Designing a minibinder against a bacterial phosphoesterase

The target is a bacterial phosphoesterase, or possibly one domain of it, and the starting design is a 67-residue minibinder. Every structure and binding effect described here is computed, not measured.

Target sequence: MKIGILSDTHGLLRPEVFPALEGVEHILHAGDVGDPDILLALEALAPVTAVHGNTDGWEIRSRLPEAASVELEGLRFTVVHGHLASHGTTPRRLSRIFPGSDVVVFGHTHQPLLVETEPDTETDPDTEGPGVGGGEVRPRWFVNPGSCGPHRFRLPVSLVRAEIRKRRFFPELIHLVHPTVTESR

Starting design: QSPLSAYSFEEYMARFLAELLRRISDSDDDDDDDDEEELEFMYDRMYILLALGAEFGDDIRIYEYVQ

Computed backbone of the complex, before any changes:
Amino acid sequence: MKIGILSDTHGLLRPEVFPALEGVEHILHAGDVGDPDILLALEALAPVTAVHGNTDGWEIRSRLPEAASVELEGLRFTVVHGHLASHGTTPRRLSRIFPGSDVVVFGHTHQPLLVETEPDTETDPDTEGPGVGGGEVRPRWFVNPGSCGPHRFRLPVSLVRAEIRKRRFFPELIHLVHPTVTESR
Amino acid sequence: QSPLSAYSFEEYMARFLAELLRRISDSDDDDDDDDEEELEFMYDRMYILLALGAEFGDDIRIYEYVQ
């Protein structure tokens, strides 16, 4: 199964997003959407799971949740913008917010981040607990796709395209605009 | 695509903190709202990284583009 993961569009849906997401079967948007028409455009490509972010206005905040989960090919994805995790949330509380998730998707910082946990460990869910890996299974991936919206700071314009195979997650970070050329001079 | 490099938590945090200190230095030269907002984003990122380090320790691998 192929999926798209993007965030922080801030009212701009770049044309380069469409070929980058060609053939995906699901799209995750980690918030700061900016314009609800972006969600309609993404829905034309595939089903969208989206959350609101800290800069989204009332129209978007009334339509979207603060956090969302979806199960895709046996993996549980939890999507949150991430501004909630940094304000008054302890490191231990953060790990408790995402119990039972295999992949945590977030945004907010516009910095792409791909974190694999326990990278050298093959974990069999049937050996870790009752049946389905239990609610105590820690996420194997934390993913921030960066921003695919307006170019900000010295950060790339990016999204993530991923494949799910045999309950494994294979992310690929895609740059839409490289940071070293567009900001010089 | 540029190739990805894999970092330990400590290697990544050293790179992150160096960039944060560079941005703090640049913001002192210009008092606009974009500089304050940029630092707020970097502090929020620091909290997320610290949470990951506290929960997983050295059992993480962080991937980043190499320029």
């Amino acid at each position: 199964m192929k999926i798209g993961i993007l965030s922080d569009t801030h009212g701009l849906l770049r044309p380069e997003v469409f070929p980058a997401l060609e053939g995906v079967e699901h799209i995750l948007h980690a918030g700061d959407v900016g314009d609800p028409d972006i969600l309609l455009a993404l829905e034309a490509l595939a089903p969208v799971t989206a959350v609101h972010g800290n800069t989204d206005g009332w129209e978007i905040r009334s339509r979207l949740p603060e956090a969302a989960s979806v199960e895709l090919e046996g993996l549980r994805f939890t999507v949150v913008h991430g501004h909630l995790a940094s304000h008054g949330t302890t490191p231990r509380r953060l790990s408790r917010i995402f119990p039972g998730s295999d992949v945590v998707v977030f945004g907010h910082t516009h910095q792409p981040l791909l974190v694999e946990t326990e990278p050298d460990t093959e974990t069999d869910p049937d050996t870790e607990g009752p049946g389905v890996g239990g609610g105590e299974v820690r996420p194997r991936w934390f993913v921030n796709p960066g921003s695919c919206g307006p170019h900000r700071f010295r950060l790339p314009v990016s999204l993530v395209r991923a494949e799910i195979r045999k309950r494994r997650f294979f992310p690929e970070l895609i740059h839409l605009v490289h940071p070293t050329v567009t900001e010089s001079r | 695509q540029s190739p990805l490099s894999a970092y330990s938590f400590e290697e990544y945090m050293a790179r992150f903190l160096a960039e944060l200190l560079r941005r703090i230095s640049d913001s002192d030269d210009d008092d606009d709202d974009d500089d304050e907002e940029e630092l707020e984003f970097m502090y929020d990122r620091m909290y997320i990284l610290l949470a990951l380090g506290a929960e997983f320790g050295d059992d993480i691998r962080i991937y980043e583009y190499v320029q």

The binder's second helix lies across the target. At one end, binder Glu37 forms a salt bridge with target Arg152, and binder Phe41 rests against target His108, Thr109 and Phe153. Further along, binder Ile48, Leu49 and Leu52 cover target Phe106, Leu113, Val115 and Phe142. A binder strand then runs beside a target strand, with Arg61 and Tyr63 hydrogen-bonding through the backbone to target Glu116 and Leu114.

All mutations are in the binder. Each mutant is built from and compared with the reference, the best design so far.

1. With L49F and A54F, computed binding goes down sharply. Both lie in the second helix. Phe49 meets target Leu113 as leucine did, and Phe54 reaches target Pro91, where alanine had no steady contact. These contacts do not explain the loss, though the rings may be too bulky.

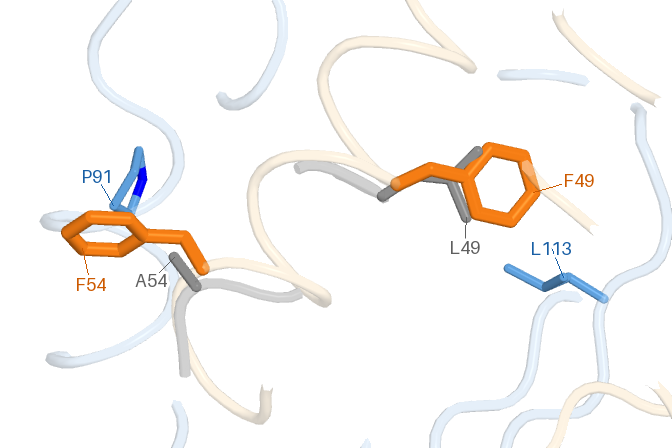
L49F and A54F near target Pro91 and Leu113, with old side chains gray, new ones orange and target residues blue. Only one of the repeated predictions is pictured each time, with dashes for its possible hydrogen bonds; the discussion ignores those that don't recur across predictions.

2. R23E and D26E, in the first helix, leave computed binding about level. Binder Arg23 lay against target Arg154, an equally positive residue, whereas Glu23 makes no steady contact. Neither acid at 26 engages the target. Removing an apparent repulsion brings no net gain here.

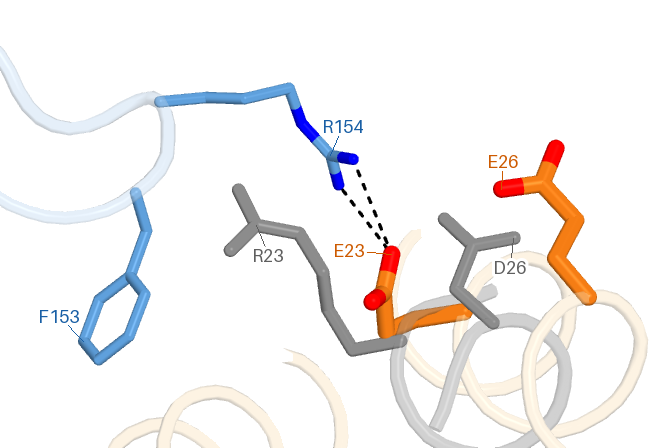
R23E and D26E with target Phe153 and Arg154.

3. The mutant with D44E and D59R sends computed binding up. The longer Glu44 keeps the hydrogen bond to target His108. Arg59, in the loop before the binder strand, keeps the backbone bond to target Glu118 and may suit that acidic neighbor better than aspartate. Binder Leu52 and Glu55 also gain contact with target Leu94. Neither mutation is tested alone, and both enter the reference.

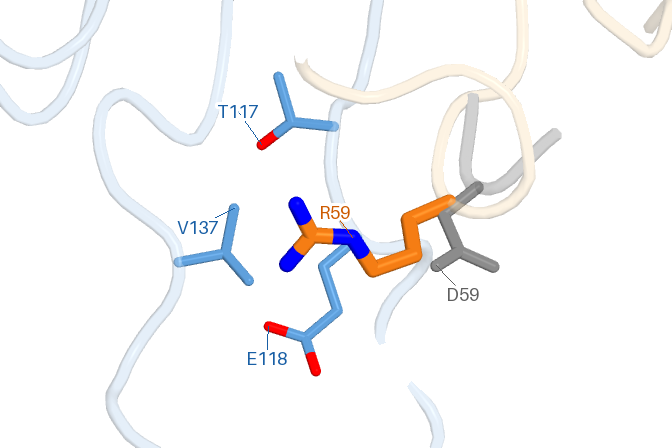
D59R with target Thr117, Glu118 and Val137.

4. After F56Y and I60M, computed binding is essentially unchanged. At the helix end, Tyr56 lies against target Thr117 and Phe142 just as phenylalanine did. In the strand, Met60 holds target Val115 but loses Thr117. These conservative replacements seem tolerated, and the reference stays.

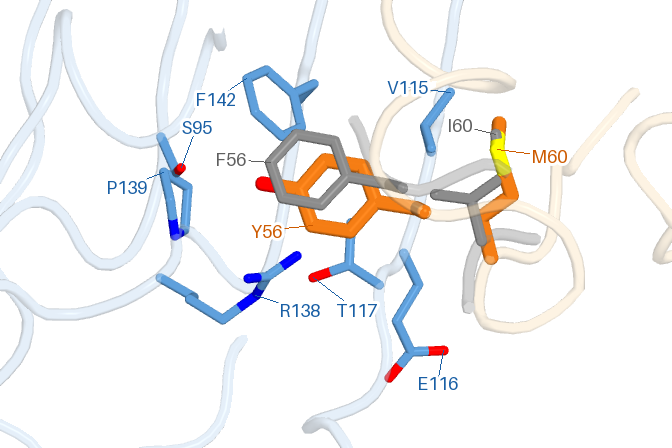
F56Y and I60M with target Val115, Thr117, Phe142 and nearby residues.

5. Combining L49Y, R59Q and Y63N drives computed binding far down. The mutant cannot be placed reliably on the target, so its contacts are unknown. In the reference, Leu49 meets target Leu113, Arg59 bonds to Glu118, and Tyr63 covers Leu114 and Trp141. Crowding at 49 and loss of the ring at 63 are plausible causes.

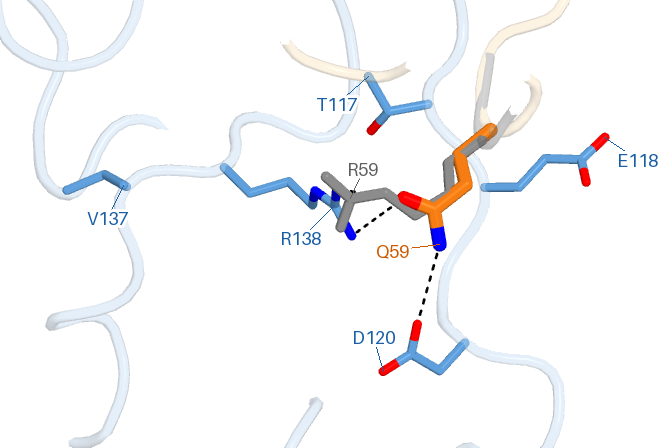
R59Q with target Thr117, Glu118, Asp120, Val137 and Arg138.

6. Computed binding goes down with A51F and L52I. Phe51 keeps alanine's contacts with target Pro91 and Leu94 and adds Phe98. Ile52 retains target Val115 and Phe142 but loses Leu94, as does binder Glu55. The larger ring or isoleucine's different branching may keep the helix from settling there.

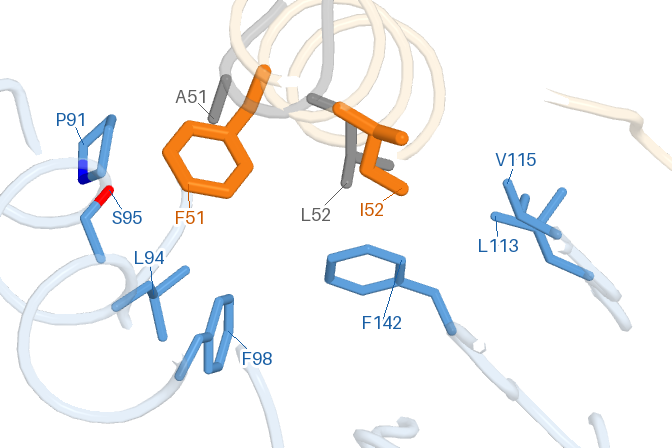
A51F and L52I with target Pro91, Leu94, Phe98, Val115, Phe142 and nearby residues.

7. E38H, L50Q and A51P bring a steep fall in computed binding. Position 38 loses target Phe153, and position 50 loses its faint contact with Pro91. Pro51 gives up target Pro91 and Leu94 and only grazes Ser95, while the binder shifts on the target. Proline cannot donate a helical backbone hydrogen bond, so distortion of the helix is a likely contributor.

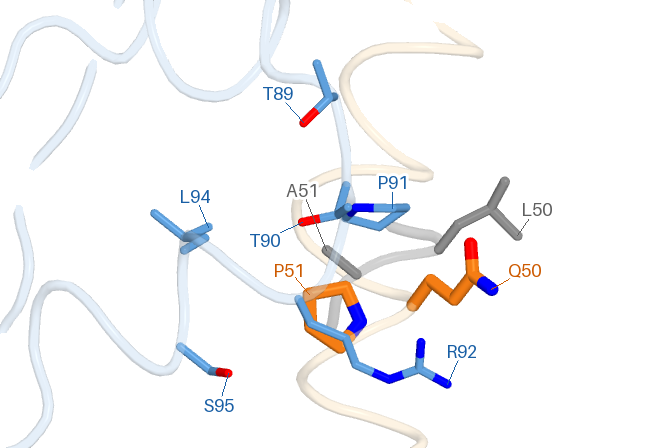
A51P and L50Q with target Pro91, Leu94, Ser95 and nearby residues.

8. When Y63A and Y65G are made in the strand, computed binding goes down a long way. Ala63 preserves the backbone bond to target Leu114, but loses the ring's contacts with Leu114 and Trp141 and the hydrogen bond to Glu116. Gly65 gives up target His175 and merely brushes Leu173. Backbone pairing appears insufficient without the side chains above it.

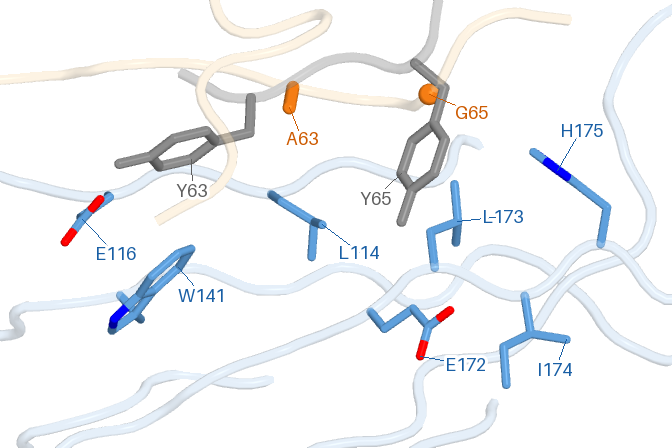
Y63A and Y65G with target Leu114, Glu116, Trp141, Leu173, His175 and nearby residues.

9. For E44Q with I62V, computed binding goes down. Gln44 still hydrogen-bonds to target His108 and adds Ser86, and Val62 still touches target Val115. Elsewhere, binder Ile48 and Leu52 lose target Leu84 and Leu94. The missing charge at 44 or the smaller side chain at 62 could be responsible.

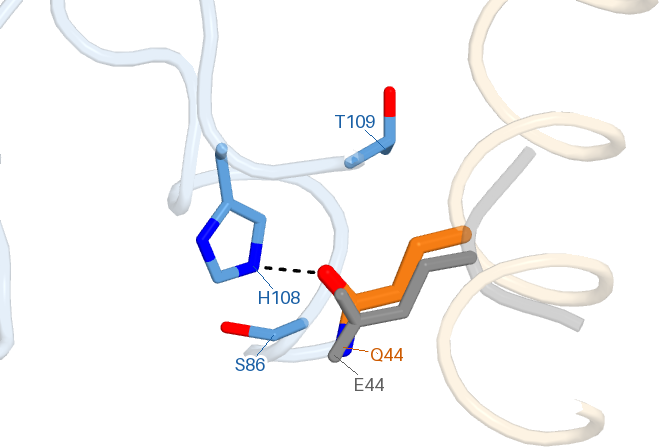
E44Q with target Ser86, His108 and Thr109.

10. F56L and R59Q together lower computed binding. Leu56 touches target Arg138 in place of Thr117 and Phe142. Gln59 keeps the backbone bond to target Glu118 and adds a hydrogen bond to Arg138. That new bond may not compensate for losing the aromatic ring at 56 or the positive charge at 59.

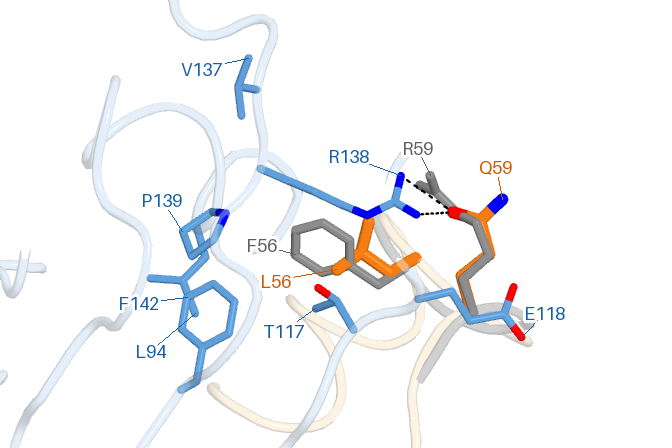
R59Q and F56L with target Thr117, Glu118, Arg138, Phe142 and nearby residues.

11. Computed binding drops with F41M and R61Q. Met41 keeps target Thr109 and adds Phe153, while Gln61 retains arginine's backbone bond to target Glu116 and its contact with Pro119. These contacts offer no explanation, although binder Glu55 loses target Arg93 and Leu94, and a positive charge disappears from beside an acidic stretch of the target.

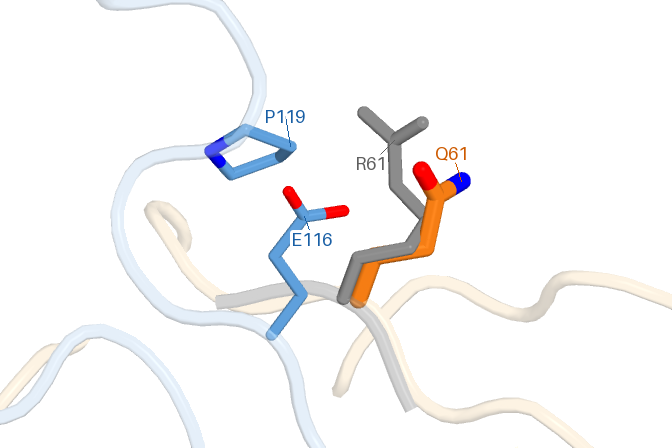
R61Q with target Glu116 and Pro119.

12. E37D, E44R and E55Q, all in the second helix, take computed binding down. The shorter Asp37 loses the salt bridge to target Arg152 and the contact with Phe153. Arg44 touches target His108 without hydrogen-bonding to it. Gln55 keeps a bond to target Ser95 but loses glutamate's wider hold on Arg93 through Ser95. Each site loses polar interactions, so any could contribute.

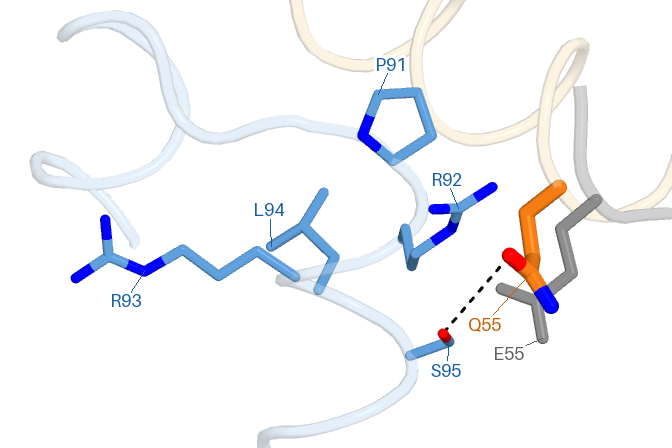
E55Q with target Pro91, Arg92, Arg93, Leu94 and Ser95.

13. With R61K and Y63E, computed binding goes down heavily. Both backbone bonds survive, but Lys61 loses target Pro119, and Glu63 loses tyrosine's side-chain contacts with target Leu114, Trp141 and Glu116. It also brings a negative charge near Glu116. As in mutants 5 and 8, a large loss accompanies removal of binder Tyr63, though always alongside other mutations.

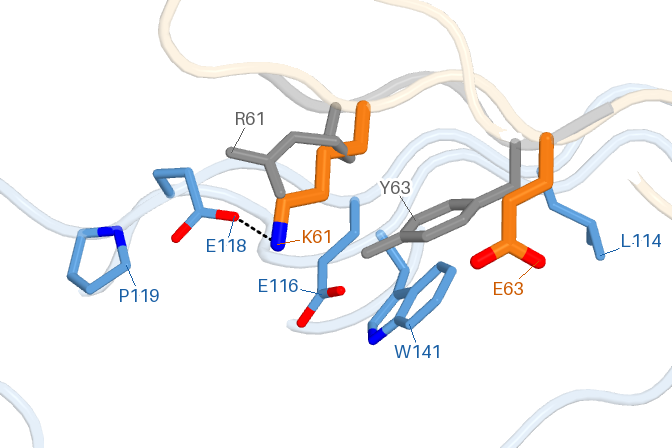
R61K and Y63E with target Leu114, Glu116, Glu118, Pro119 and Trp141.

14. Pairing R59Y with I62V moves computed binding down. Tyr59 loses the backbone bond to target Glu118 and only skims Glu116 through Pro119, which suggests a looser loop. Val62 remains against target Val115. Since I62V also appears in mutant 9, it may share in both declines.

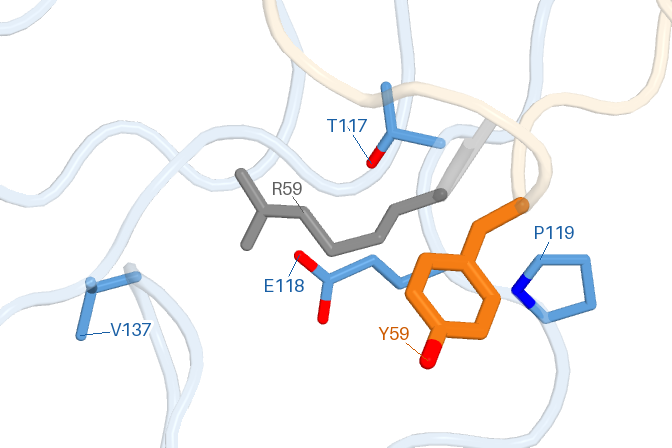
R59Y with target Thr117, Glu118, Pro119 and Val137.

15. Under E38R, F41L and R45Q, computed binding goes up. Arg38 keeps target Phe153, reaches Leu155 and hydrogen-bonds to Gln111. Leu41 touches target His108, Thr109 and Phe153, where the reference's phenylalanine held only Thr109. Gln45 stays against target Gln111 and adds a hydrogen bond to Thr109. These neighbors along one helix face seem to fit the target loops better as a group, and all are carried forward.

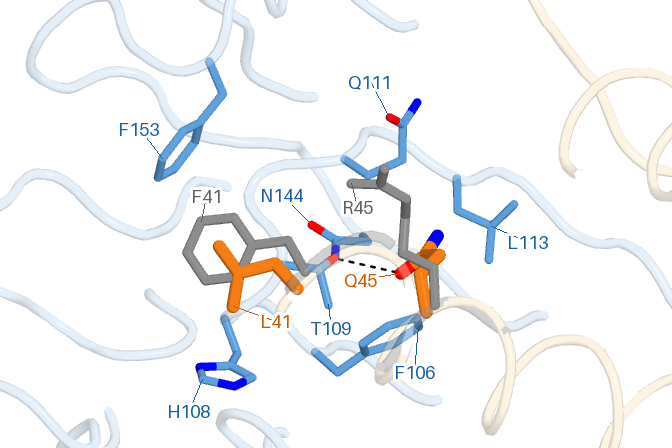
R45Q and F41L with target His108, Thr109, Gln111, Phe153 and nearby residues.

16. E37G plus L41V makes computed binding go down. Gly37 loses target Arg152 and Phe153, while Val41 keeps Thr109 but no longer reaches His108 or Phe153. Both residues are probably too short, and both favor helices less than those they replace.

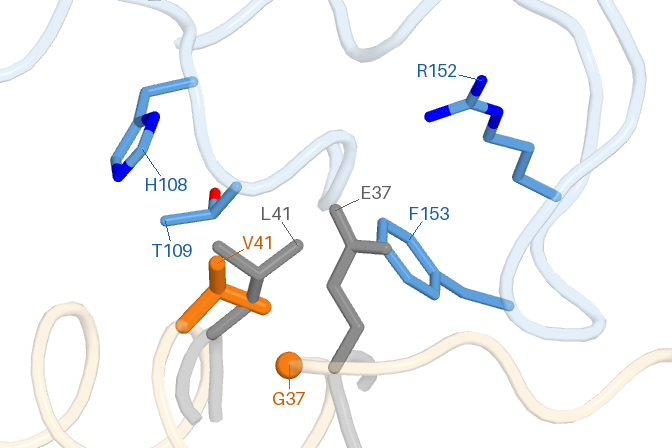
L41V and E37G with target His108, Thr109, Arg152 and Phe153.

17. Computed binding declines with S2P, F56Y and I60F. Near the binder's N terminus, Pro2 brushes target His175, where serine had no steady contact. Tyr56 keeps target Thr117, Arg138 and Phe142, and Phe60 keeps Val115 and Thr117, so the contacts leave the decline unexplained. Tyr56 appears tolerated in mutant 4, which points tentatively to the ring at 60 or the proline.

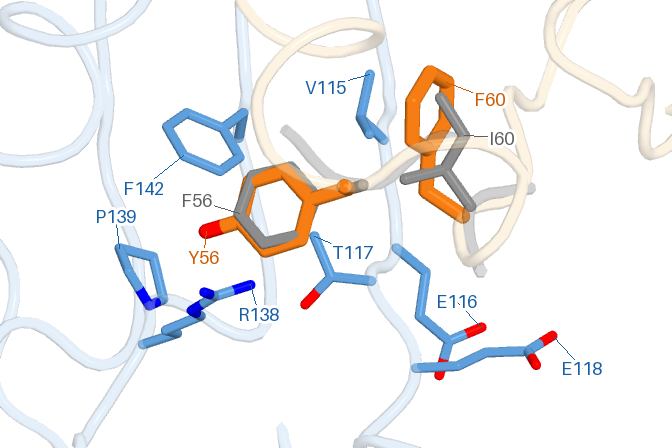
F56Y and I60F with target Val115, Thr117, Arg138, Phe142 and nearby residues.

18. E37Q and Y47K hold computed binding roughly steady. Gln37 replaces the salt bridge to target Arg152 with a hydrogen bond and keeps Phe153. Lys47, like the tyrosine before it, is only in passing contact with the target. Compared with aspartate and glycine at 37, this suggests that reach matters more than charge.

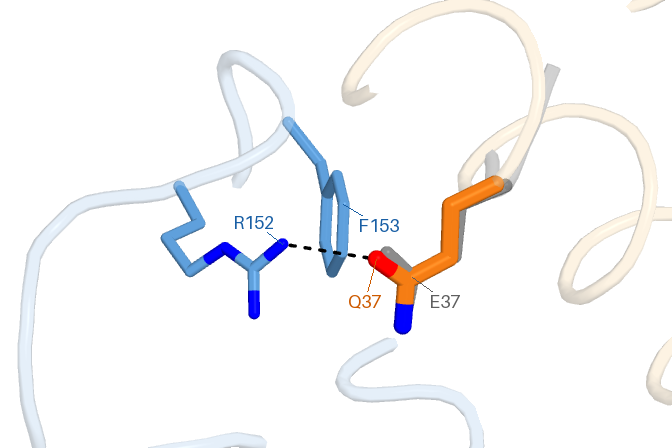
E37Q with target Arg152 and Phe153.

The best design is mutant 15, which carries E38R, F41L, D44E, R45Q and D59R. Its computed binding is above that of the start, and its interface is predicted with confidence.

Final design: QSPLSAYSFEEYMARFLAELLRRISDSDDDDDDDDEERLELMYEQMYILLALGAEFGDRIRIYEYVQ

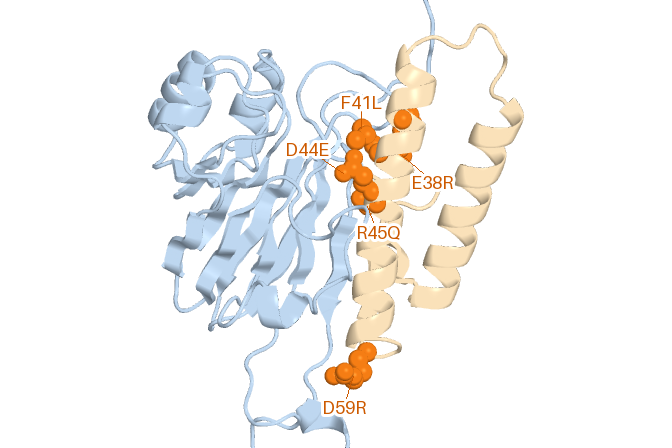
The final complex, with the target pale blue, the binder pale orange and side chains that differ from the start as orange spheres.

The predictions favor a binder that combines a closely fitted helix with a paired strand, although the grouped mutations make each position's preference an inference. Against the target loops bearing His108, Thr109, Gln111, Arg152 and Phe153, they favor glutamate or glutamine at binder position 37, arginine at 38, leucine at 41, glutamate at 44 and glutamine at 45. The middle of the helix presents Ile48, Leu49, a small Ala51 and Leu52 to the target's hydrophobic surface, followed by Glu55 for target Arg93 through Ser95 and an aromatic ring at 56.

Along the target strand and the loop after it, the predictions favor binder Arg59 and Arg61 beside the acidic residues, a flexible or branched nonpolar side chain such as methionine or isoleucine at 60, and isoleucine at 62. Tyrosines at 63 and 65 complete the interface, with Tyr63 over target Leu114 and Trp141 the best-supported residue to keep. The changes to avoid are rings at 49 or 51, proline within the helix, short side chains at 37 or 41, and replacements that leave the strand's backbone bonds without their aromatic cover.